Client: How does a nanobody grip a surface that mixes acidic and polar side chains with only a few greasy ones? That is the problem on this Rrf2 family transcriptional regulator from Spirochaetaceae.

The target is: MNISTKTRYGFRLMIYLGLNHSENGSIQLGEIADKENISFKYLEKIVQMLKRSGLVSVKRGPKGGYRLMRPAENILLLDIYECLEGSSSVIGCVDNDMCDQNSSCTTISLWRGLTDVIKNFFSTQTLADIISEYQDKNHMFYI

The starting nanobody is: DVQLQASGGGSVQAGGSLRLSCVASQNILSIKGMGWYRQVPGSQRERVALIAGVIILYAGSVEGRFTISRDNAKNSIYLQMNNLKPEDSAVYYCRAMKDGMYWGQGTQVTVSS

A model of the two together, with the target as the first chain:
Amino acid sequence: MNISTKTRYGFRLMIYLGLNHSENGSIQLGEIADKENISFKYLEKIVQMLKRSGLVSVKRGPKGGYRLMRPAENILLLDIYECLEGSSSVIGCVDNDMCDQNSSCTTISLWRGLTDVIKNFFSTQTLADIISEYQDKNHMFYI
Amino acid sequence: DVQLQASGGGSVQAGGSLRLSCVASQNILSIKGMGWYRQVPGSQRERVALIAGVIILYAGSVEGRFTISRDNAKNSIYLQMNNLKPEDSAVYYCRAMKDGMYWGQGTQVTVSS
Repeated sequence: MNISTKTRYGFRLMIYLGLNHSENGSIQLGEIADKENISFKYLEKIVQMLKRSGLVSVKRGPKGGYRLMRPAENILLLDIYECLEGSSSVIGCVDNDMCDQNSSCTTISLWRGLTDVIKNFFSTQTLADIISEYQDKNHMFYI
Repeated sequence: DVQLQASGGGSVQAGGSLRLSCVASQNILSIKGMGWYRQVPGSQRERVALIAGVIILYAGSVEGRFTISRDNAKNSIYLQMNNLKPEDSAVYYCRAMKDGMYWGQGTQVTVSS
């Protein structure tokens, strides 16, 4: 199982937005870059994917920034994962049935099983679940 | 549509034990994951324990003291709460994840010092 750097940083970005959300507020990407020690340019790539998927919204202007598009309790971890990895499949052809010969892919049942485990794990948890655990301690989640 | 019935709350002295029960209206095997959450007035609900397939997660504050379990024949999950502390006082909710997110009604747990 392999989770890309993009995906790990995307989860950190989403957690940061949820933890630091204010009623008036959008959060500047530079603030996140500084606090999370992630390059601003890399965060820009990630946040555009999250915005395109409807997970974050942008407010333009000098007091603009990013915020969650909906409450953290209504954002599945699977939503974030699929946004950043494309499909939740370990192998894309399993998820999209793109392997034009599913019966001839000698390991298809193995990868389908692993894909189901990943999907189930992420579909049972929300961003709010992770945020509440983080608020008890000062530690970052290892994703 | 999943309906959840939680029970087992009550008052107990610090160091005591309680067992919460949550009965689902549907076959629990068709439910992706179930868990226990708690809420203190003025705070957000926090996850206490989750059971999803073979995966079990606990909040750090309850690990080693609380045990979540599942009884498929009774369509139920349980939360055995041992060595209770005043900080564990809250309304406890059962949650099920299937095609959506479903909550039971709360059951009050009060731990007196």

Consultant: Polar groups give up water on binding, so they need well-placed partners. Every structure and outcome here is computed, not measured. Numbering is sequential along each chain, with no antibody scheme.

Initially, the binder's framework residues Tyr37 and Arg47 hydrogen-bond to target Asp129 and Gln125, respectively. In CDR2, Ile55 and Leu57 rest on target Phe121, while CDR3 meets target Thr124 and Asp129.

Client: Does binder Ala52 to Ser reduce binding?

Consultant: No, it increases predicted binding. This CDR2 alanine rests against target Thr124. Serine keeps that contact and hydrogen-bonds to target Asn120 and Thr124, so a small hydroxyl seems to suit these polar neighbours. This design becomes the incumbent, the base for the next mutation.

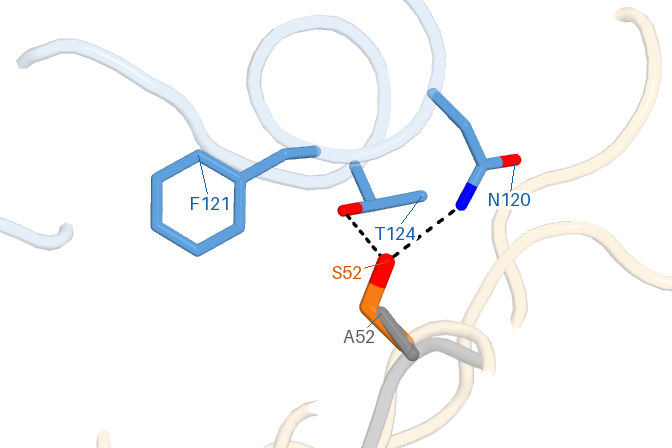
Ala52 to Ser, with the old side chain gray, the new one orange, and target Asn120, Phe121 and Thr124 blue. Each close-up shows one of several predicted models, with close polar atoms joined by dashes; the discussion ignores those that don't recur across predictions.

Client: Is binder Ser52 to Asp bad news for binding?

Consultant: Yes, predicted binding suffers badly. Serine's hydrogen bonds give way to a complex that cannot be modelled reliably. Aspartate adds charge and lacks serine's donor, which may be why. Ser52 stays.

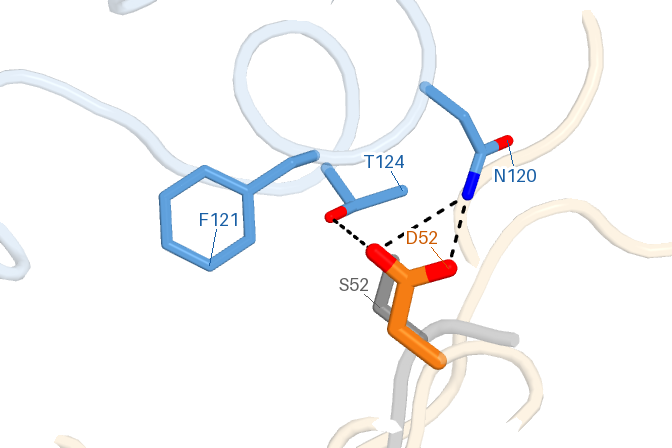
Ser52 to Asp, with target Asn120, Phe121 and Thr124.

Client: Is the nanobody with Met97 to His predicted to be the better binder?

Consultant: No, predicted worse. In CDR3, methionine lies against target Thr124. Histidine does too, and bonds to the backbone of target Ser123, while binder Ser52 trades packing on Thr124 for a bond to the target's Asn120 backbone. The new bonds may not repay burying a polar ring. The incumbent stands.

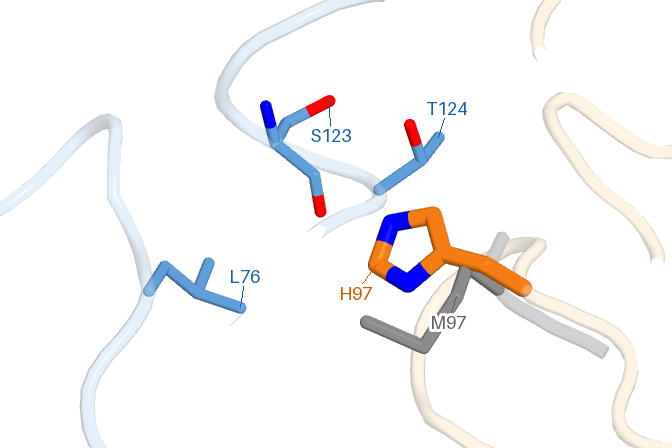
Met97 to His, with target Leu76, Ser123 and Thr124.

Client: What consequence do binder Lys32 to His and Leu57 to Arg have together?

Consultant: Predicted binding becomes much weaker. Lys32, in CDR1, only grazes target Asn120, Ser123 and Thr124, whereas Leu57 covers target Phe121. The variant has no dependable pose. Charge beside that ring could be costly, but neither mutation is isolated, and both are dropped.

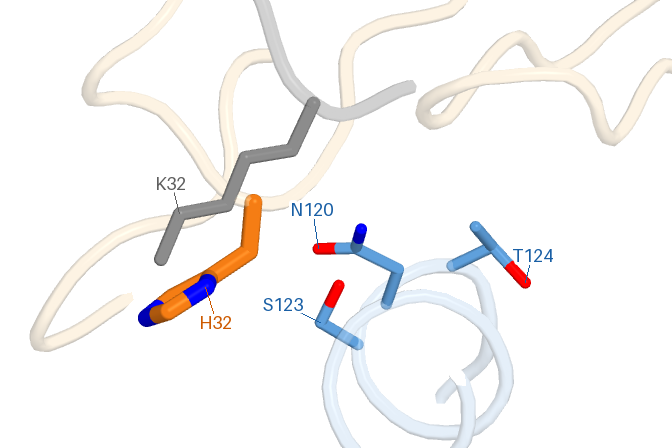
Lys32 to His, with target Asn120, Ser123 and Thr124.

Client: What does binder Gly33 to Ser do to the strength of the complex?

Consultant: It is predicted to weaken it. This CDR1 glycine brushes target Thr124. With serine, the nanobody docks differently and the new residue hydrogen-bonds to target Glu82, suggesting that the original pose accommodates a side chain poorly. Gly33 stays.

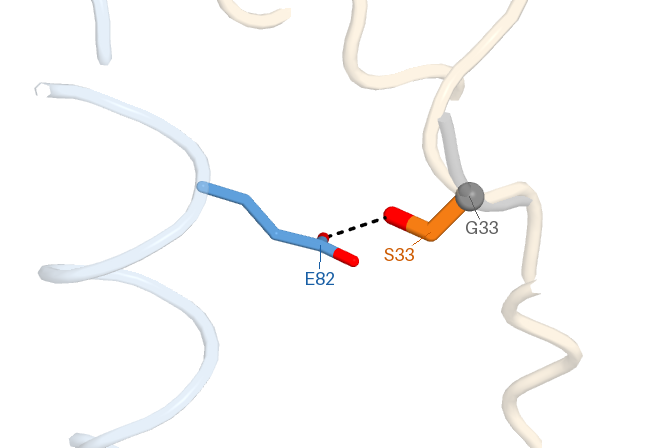
Gly33 to Ser, with target Glu82 and the old binder laid onto the new pose.

Client: Does binder Gly33 to Asn reduce binding?

Consultant: Yes, a large reduction is predicted. Glycine fits close to target Thr124, but no convincing arrangement emerges with asparagine. Crowding or backbone strain could explain it, and the mutation is dropped.

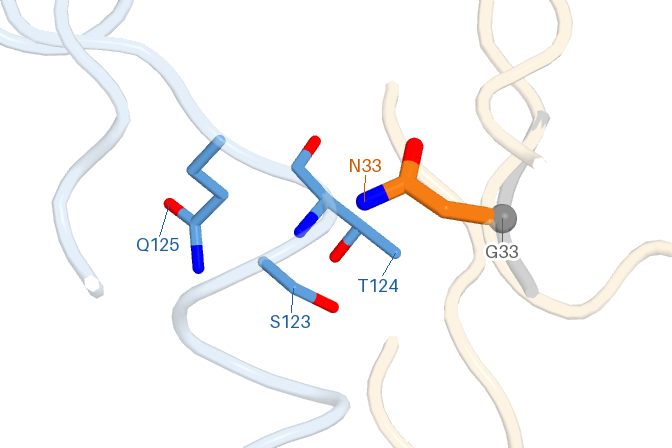
Gly33 to Asn, laid onto the earlier pose, with target Ser123, Thr124 and Gln125.

Client: Is binder Arg95 to Phe bad news?

Consultant: Yes, modelled binding suffers greatly. This CDR3 arginine forms a salt bridge with target Asp129 and bonds to the backbone of target Thr124. A phenyl ring can do neither, and the variant's placement is uncertain. Arg95 stays.

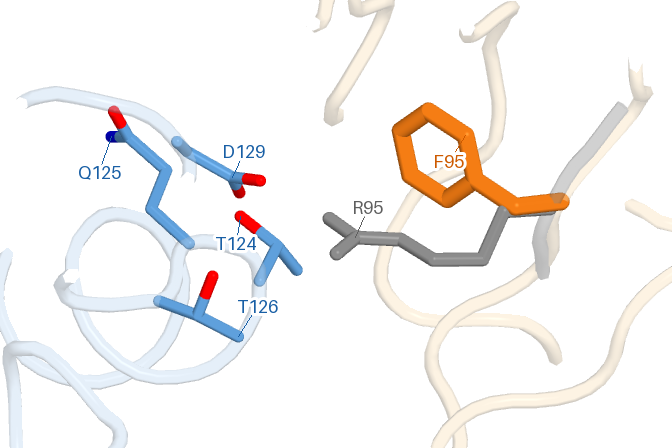
Arg95 to Phe, laid onto the earlier pose, with target Thr124, Gln125, Thr126 and Asp129.

Client: Is the nanobody with Arg95 to Asn the better binder?

Consultant: No, predicted far worse. Again no reliable pose replaces arginine's contacts. Asparagine is polar but short and neutral, so reach and charge probably both matter. The incumbent stands.

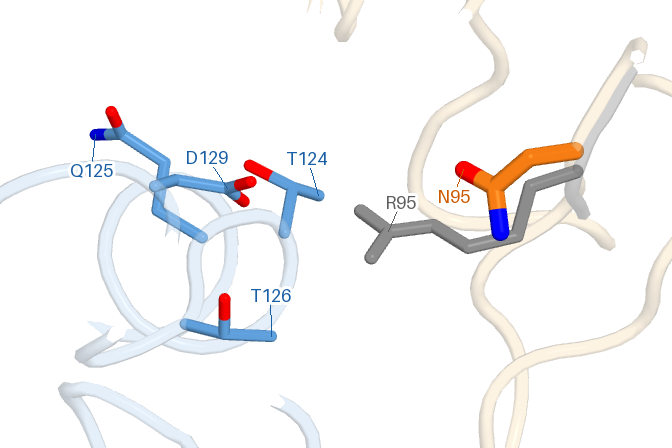
Arg95 to Asn, with target Thr124, Gln125, Thr126 and Asp129.

Client: What follows from binder Lys32 to Pro with Asp99 to Glu?

Consultant: Predicted binding is about unchanged. Proline, like lysine, only skims target Asn120 and Thr124, and neither acid at CDR3 position 99 keeps a target contact. Binder Ser52 loses its packing on Thr124 without evident net cost. Neither mutation is kept.

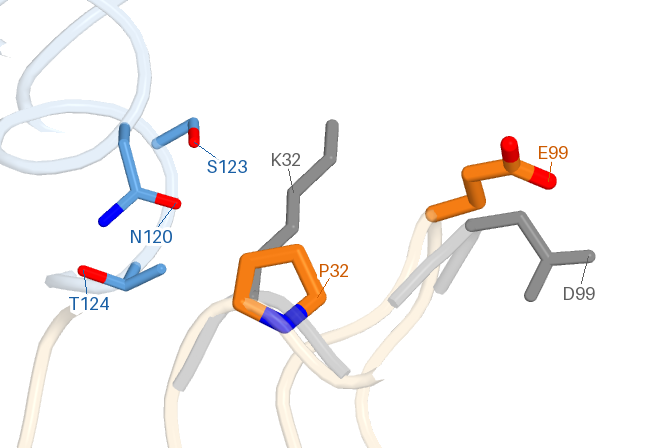
Lys32 to Pro and Asp99 to Glu, with target Asn120, Ser123 and Thr124.

Client: What does binder Leu57 to Thr do to the complex?

Consultant: It weakens it in the prediction. Leucine sits against target Phe121, which the shorter threonine hardly reaches. Binder Ser52 now meets that ring but loses its bond to target Asn120, and binder Arg47 loses a salt bridge to target Asp129. The longer hydrocarbon apparently seats this surface better, and Leu57 stays.

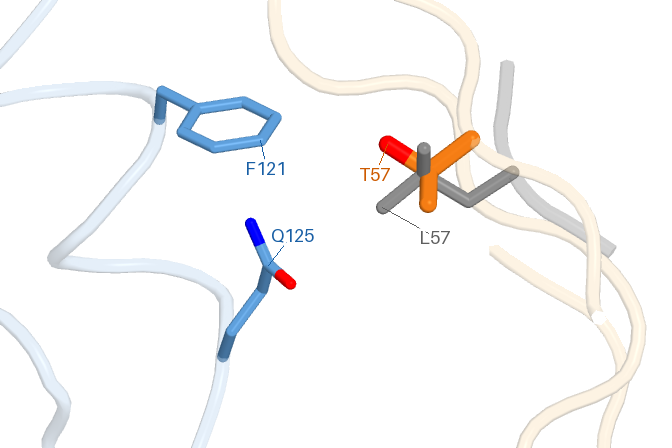
Leu57 to Thr, with target Phe121 and Gln125.

Client: Is binding preserved, improved or reduced following binder Ser52 to His?

Consultant: Greatly reduced, by prediction. No trustworthy pose remains. The ring is probably too bulky for the spot where serine bonds to target Asn120 and Thr124, so Ser52 stays.

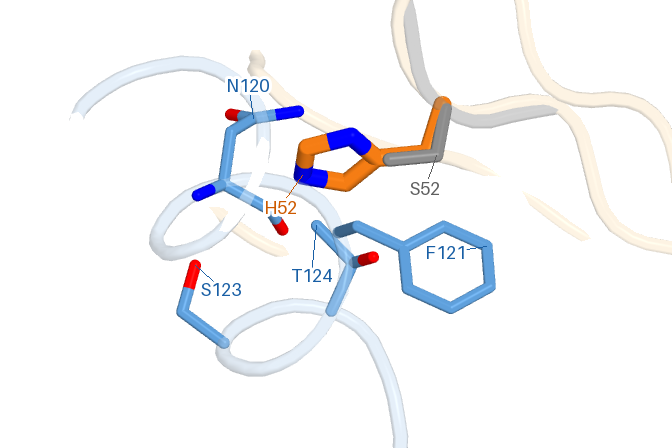
Ser52 to His, laid onto the earlier pose, with target Asn120, Phe121, Ser123 and Thr124.

Client: Do binder Val54 to Phe and Met97 to Phe together reduce binding?

Consultant: No, they increase predicted binding. Phe97 keeps methionine's contact with target Thr124 and adds Leu76 and Thr126. Binder Met101 settles against target Asn74 and Leu76, while binder Arg95 leaves target Thr124 and Asp129 for the backbone of Glu73. CDR2 position 54 has no steady contact before or after. That points toward Phe97, though this trial cannot separate the two. Both enter the incumbent.

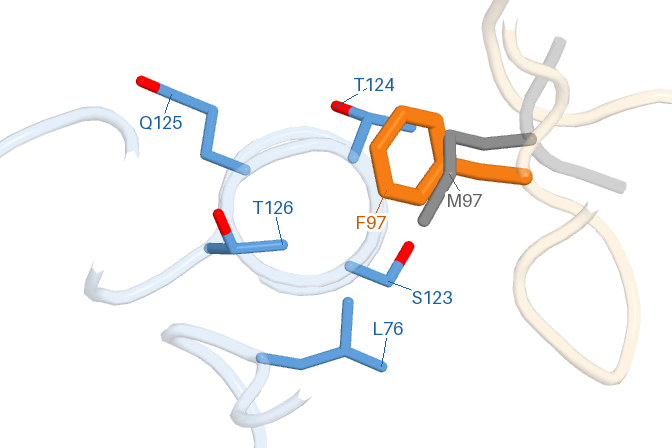
Met97 to Phe, with target Leu76, Thr124 and Thr126 among the residues drawn.

Client: Is binder Gly53 to Glu bad news?

Consultant: No, good news: predicted binding rises. This CDR2 glycine grazes target Asn120, and glutamate has no lasting partner, so its own contacts do not explain the gain. Elsewhere, binder Arg45 gains a salt bridge to target Glu73, and binder Phe54 meets target Asp116. Binder Leu50 moves from target Gln125 to Thr124, which binder Ser52 releases. The benefit may be indirect. Glu53 joins the incumbent.

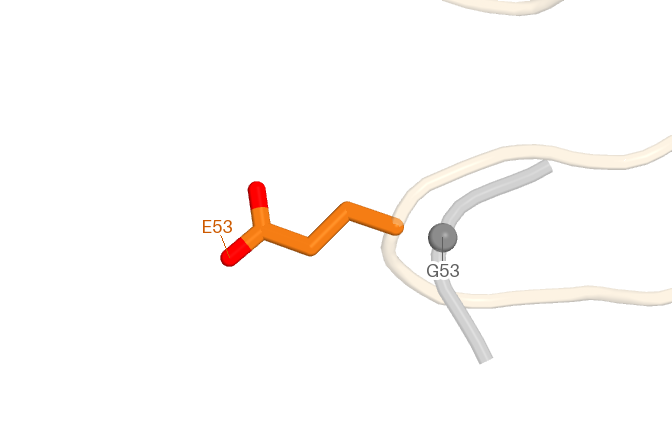
Gly53 to Glu, with no target residue close enough to be drawn.

Client: Is the nanobody with Gly33 to Leu the better binder?

Consultant: No, predicted far worse. With leucine replacing the glycine beside target Thr124, no credible pose appears. Polar and greasy replacements alike fare poorly, suggesting a limit on space or backbone shape. Gly33 stays.

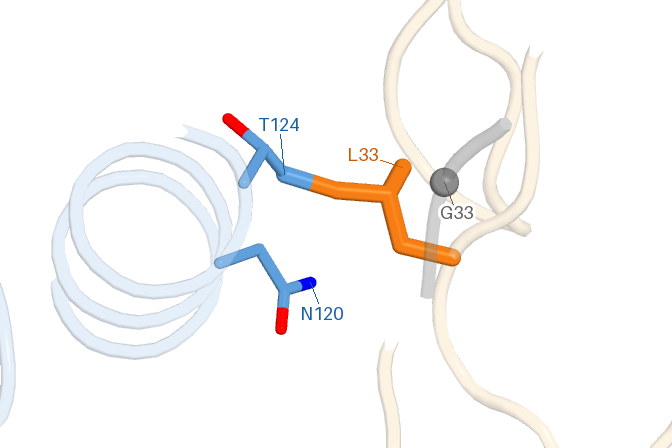
Gly33 to Leu, with target Asn120 and Thr124.

Client: What consequence does binder Met101 to Ile have?

Consultant: Binding is expected to weaken. Either side chain at this CDR3 position touches target Asn74 and Leu76. However, binder Arg95 swaps its bond to target Asn74 for a salt bridge to Asp129, and binder Arg45 loses target Glu73. Isoleucine's stiffer, branched shape may disturb its neighbours. Met101 stays.

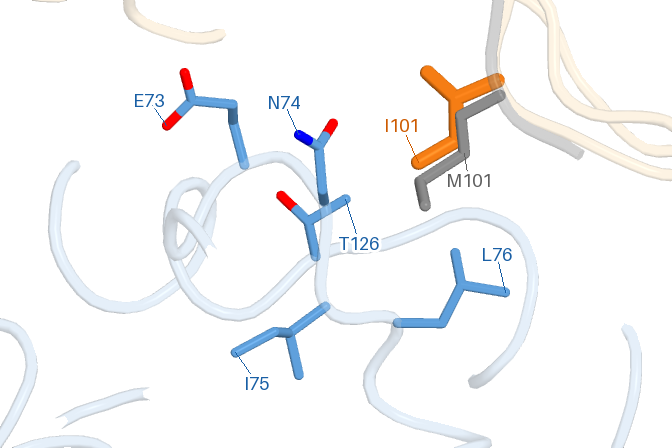
Met101 to Ile, with target Glu73, Asn74, Ile75, Leu76 and Thr126.

Client: What does binder Phe97 to His do to the strength of the complex?

Consultant: It weakens it sharply in the model. The pose shifts, and histidine keeps target Leu76 but exchanges Thr124 and Thr126 for Ser123, bonding to its backbone. Binder Arg95 returns from target Glu73 and Asn74 to Thr124 and Asp129, and binder Arg45 loses its salt bridge. Both histidine trials at position 97 suggest a preference for nonpolar packing. Phe97 stays.

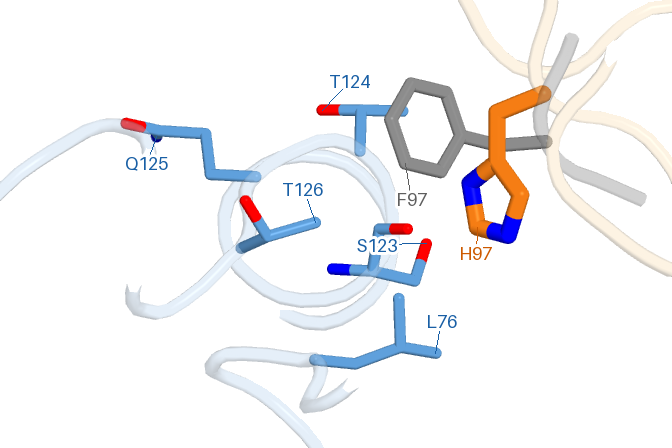
Phe97 to His, with target Leu76, Ser123, Thr124, Gln125 and Thr126.

Client: Which design is best overall?

Consultant: The one carrying Ala52 to Ser, Gly53 to Glu, Val54 to Phe and Met97 to Phe. It is predicted to bind far better than the start, with a confidently modelled interface.

Its sequence is: DVQLQASGGGSVQAGGSLRLSCVASQNILSIKGMGWYRQVPGSQRERVALISEFIILYAGSVEGRFTISRDNAKNSIYLQMNNLKPEDSAVYYCRAFKDGMYWGQGTQVTVSS

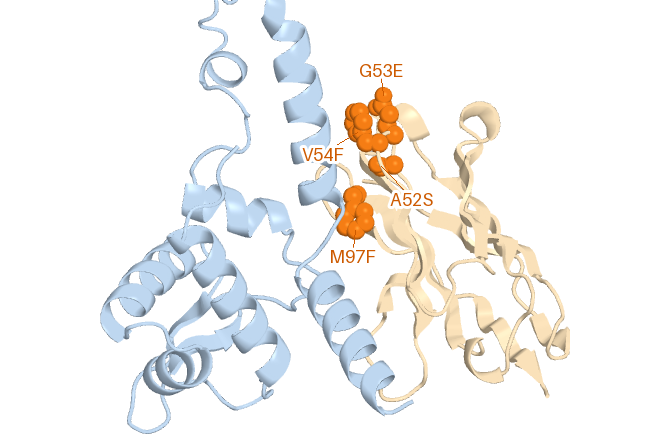
The whole final complex, with the target pale blue, the binder pale orange and the side chains that differ from the start as orange spheres.

Client: So what does this target want from a binder?

Consultant: The predictions favor nonpolar packing flanked by polar anchors. Binder Phe97 covers target Leu76, Thr124 and Thr126, and flexible Met101 lies on target Asn74 and Leu76. In CDR2, Phe54 rests on target Asp116, Val117 and Asn120, and Ile55 on target Phe121.

For anchors, they favor a small hydroxyl at binder position 52 for target Asn120, and arginine's long donor at 95 for target Glu73 and Asn74. Framework Tyr37 and Arg47 hold target Asp129, and Arg45 pairs with target Glu73, though no trial varies these three. Binder Glu53 is favored without a steady contact.

On the binder, the predictions argue against a side chain at 33, aspartate or bulk at 52, a shorter polar residue in place of Leu57, loss of Arg95, histidine at 97 and isoleucine at 101.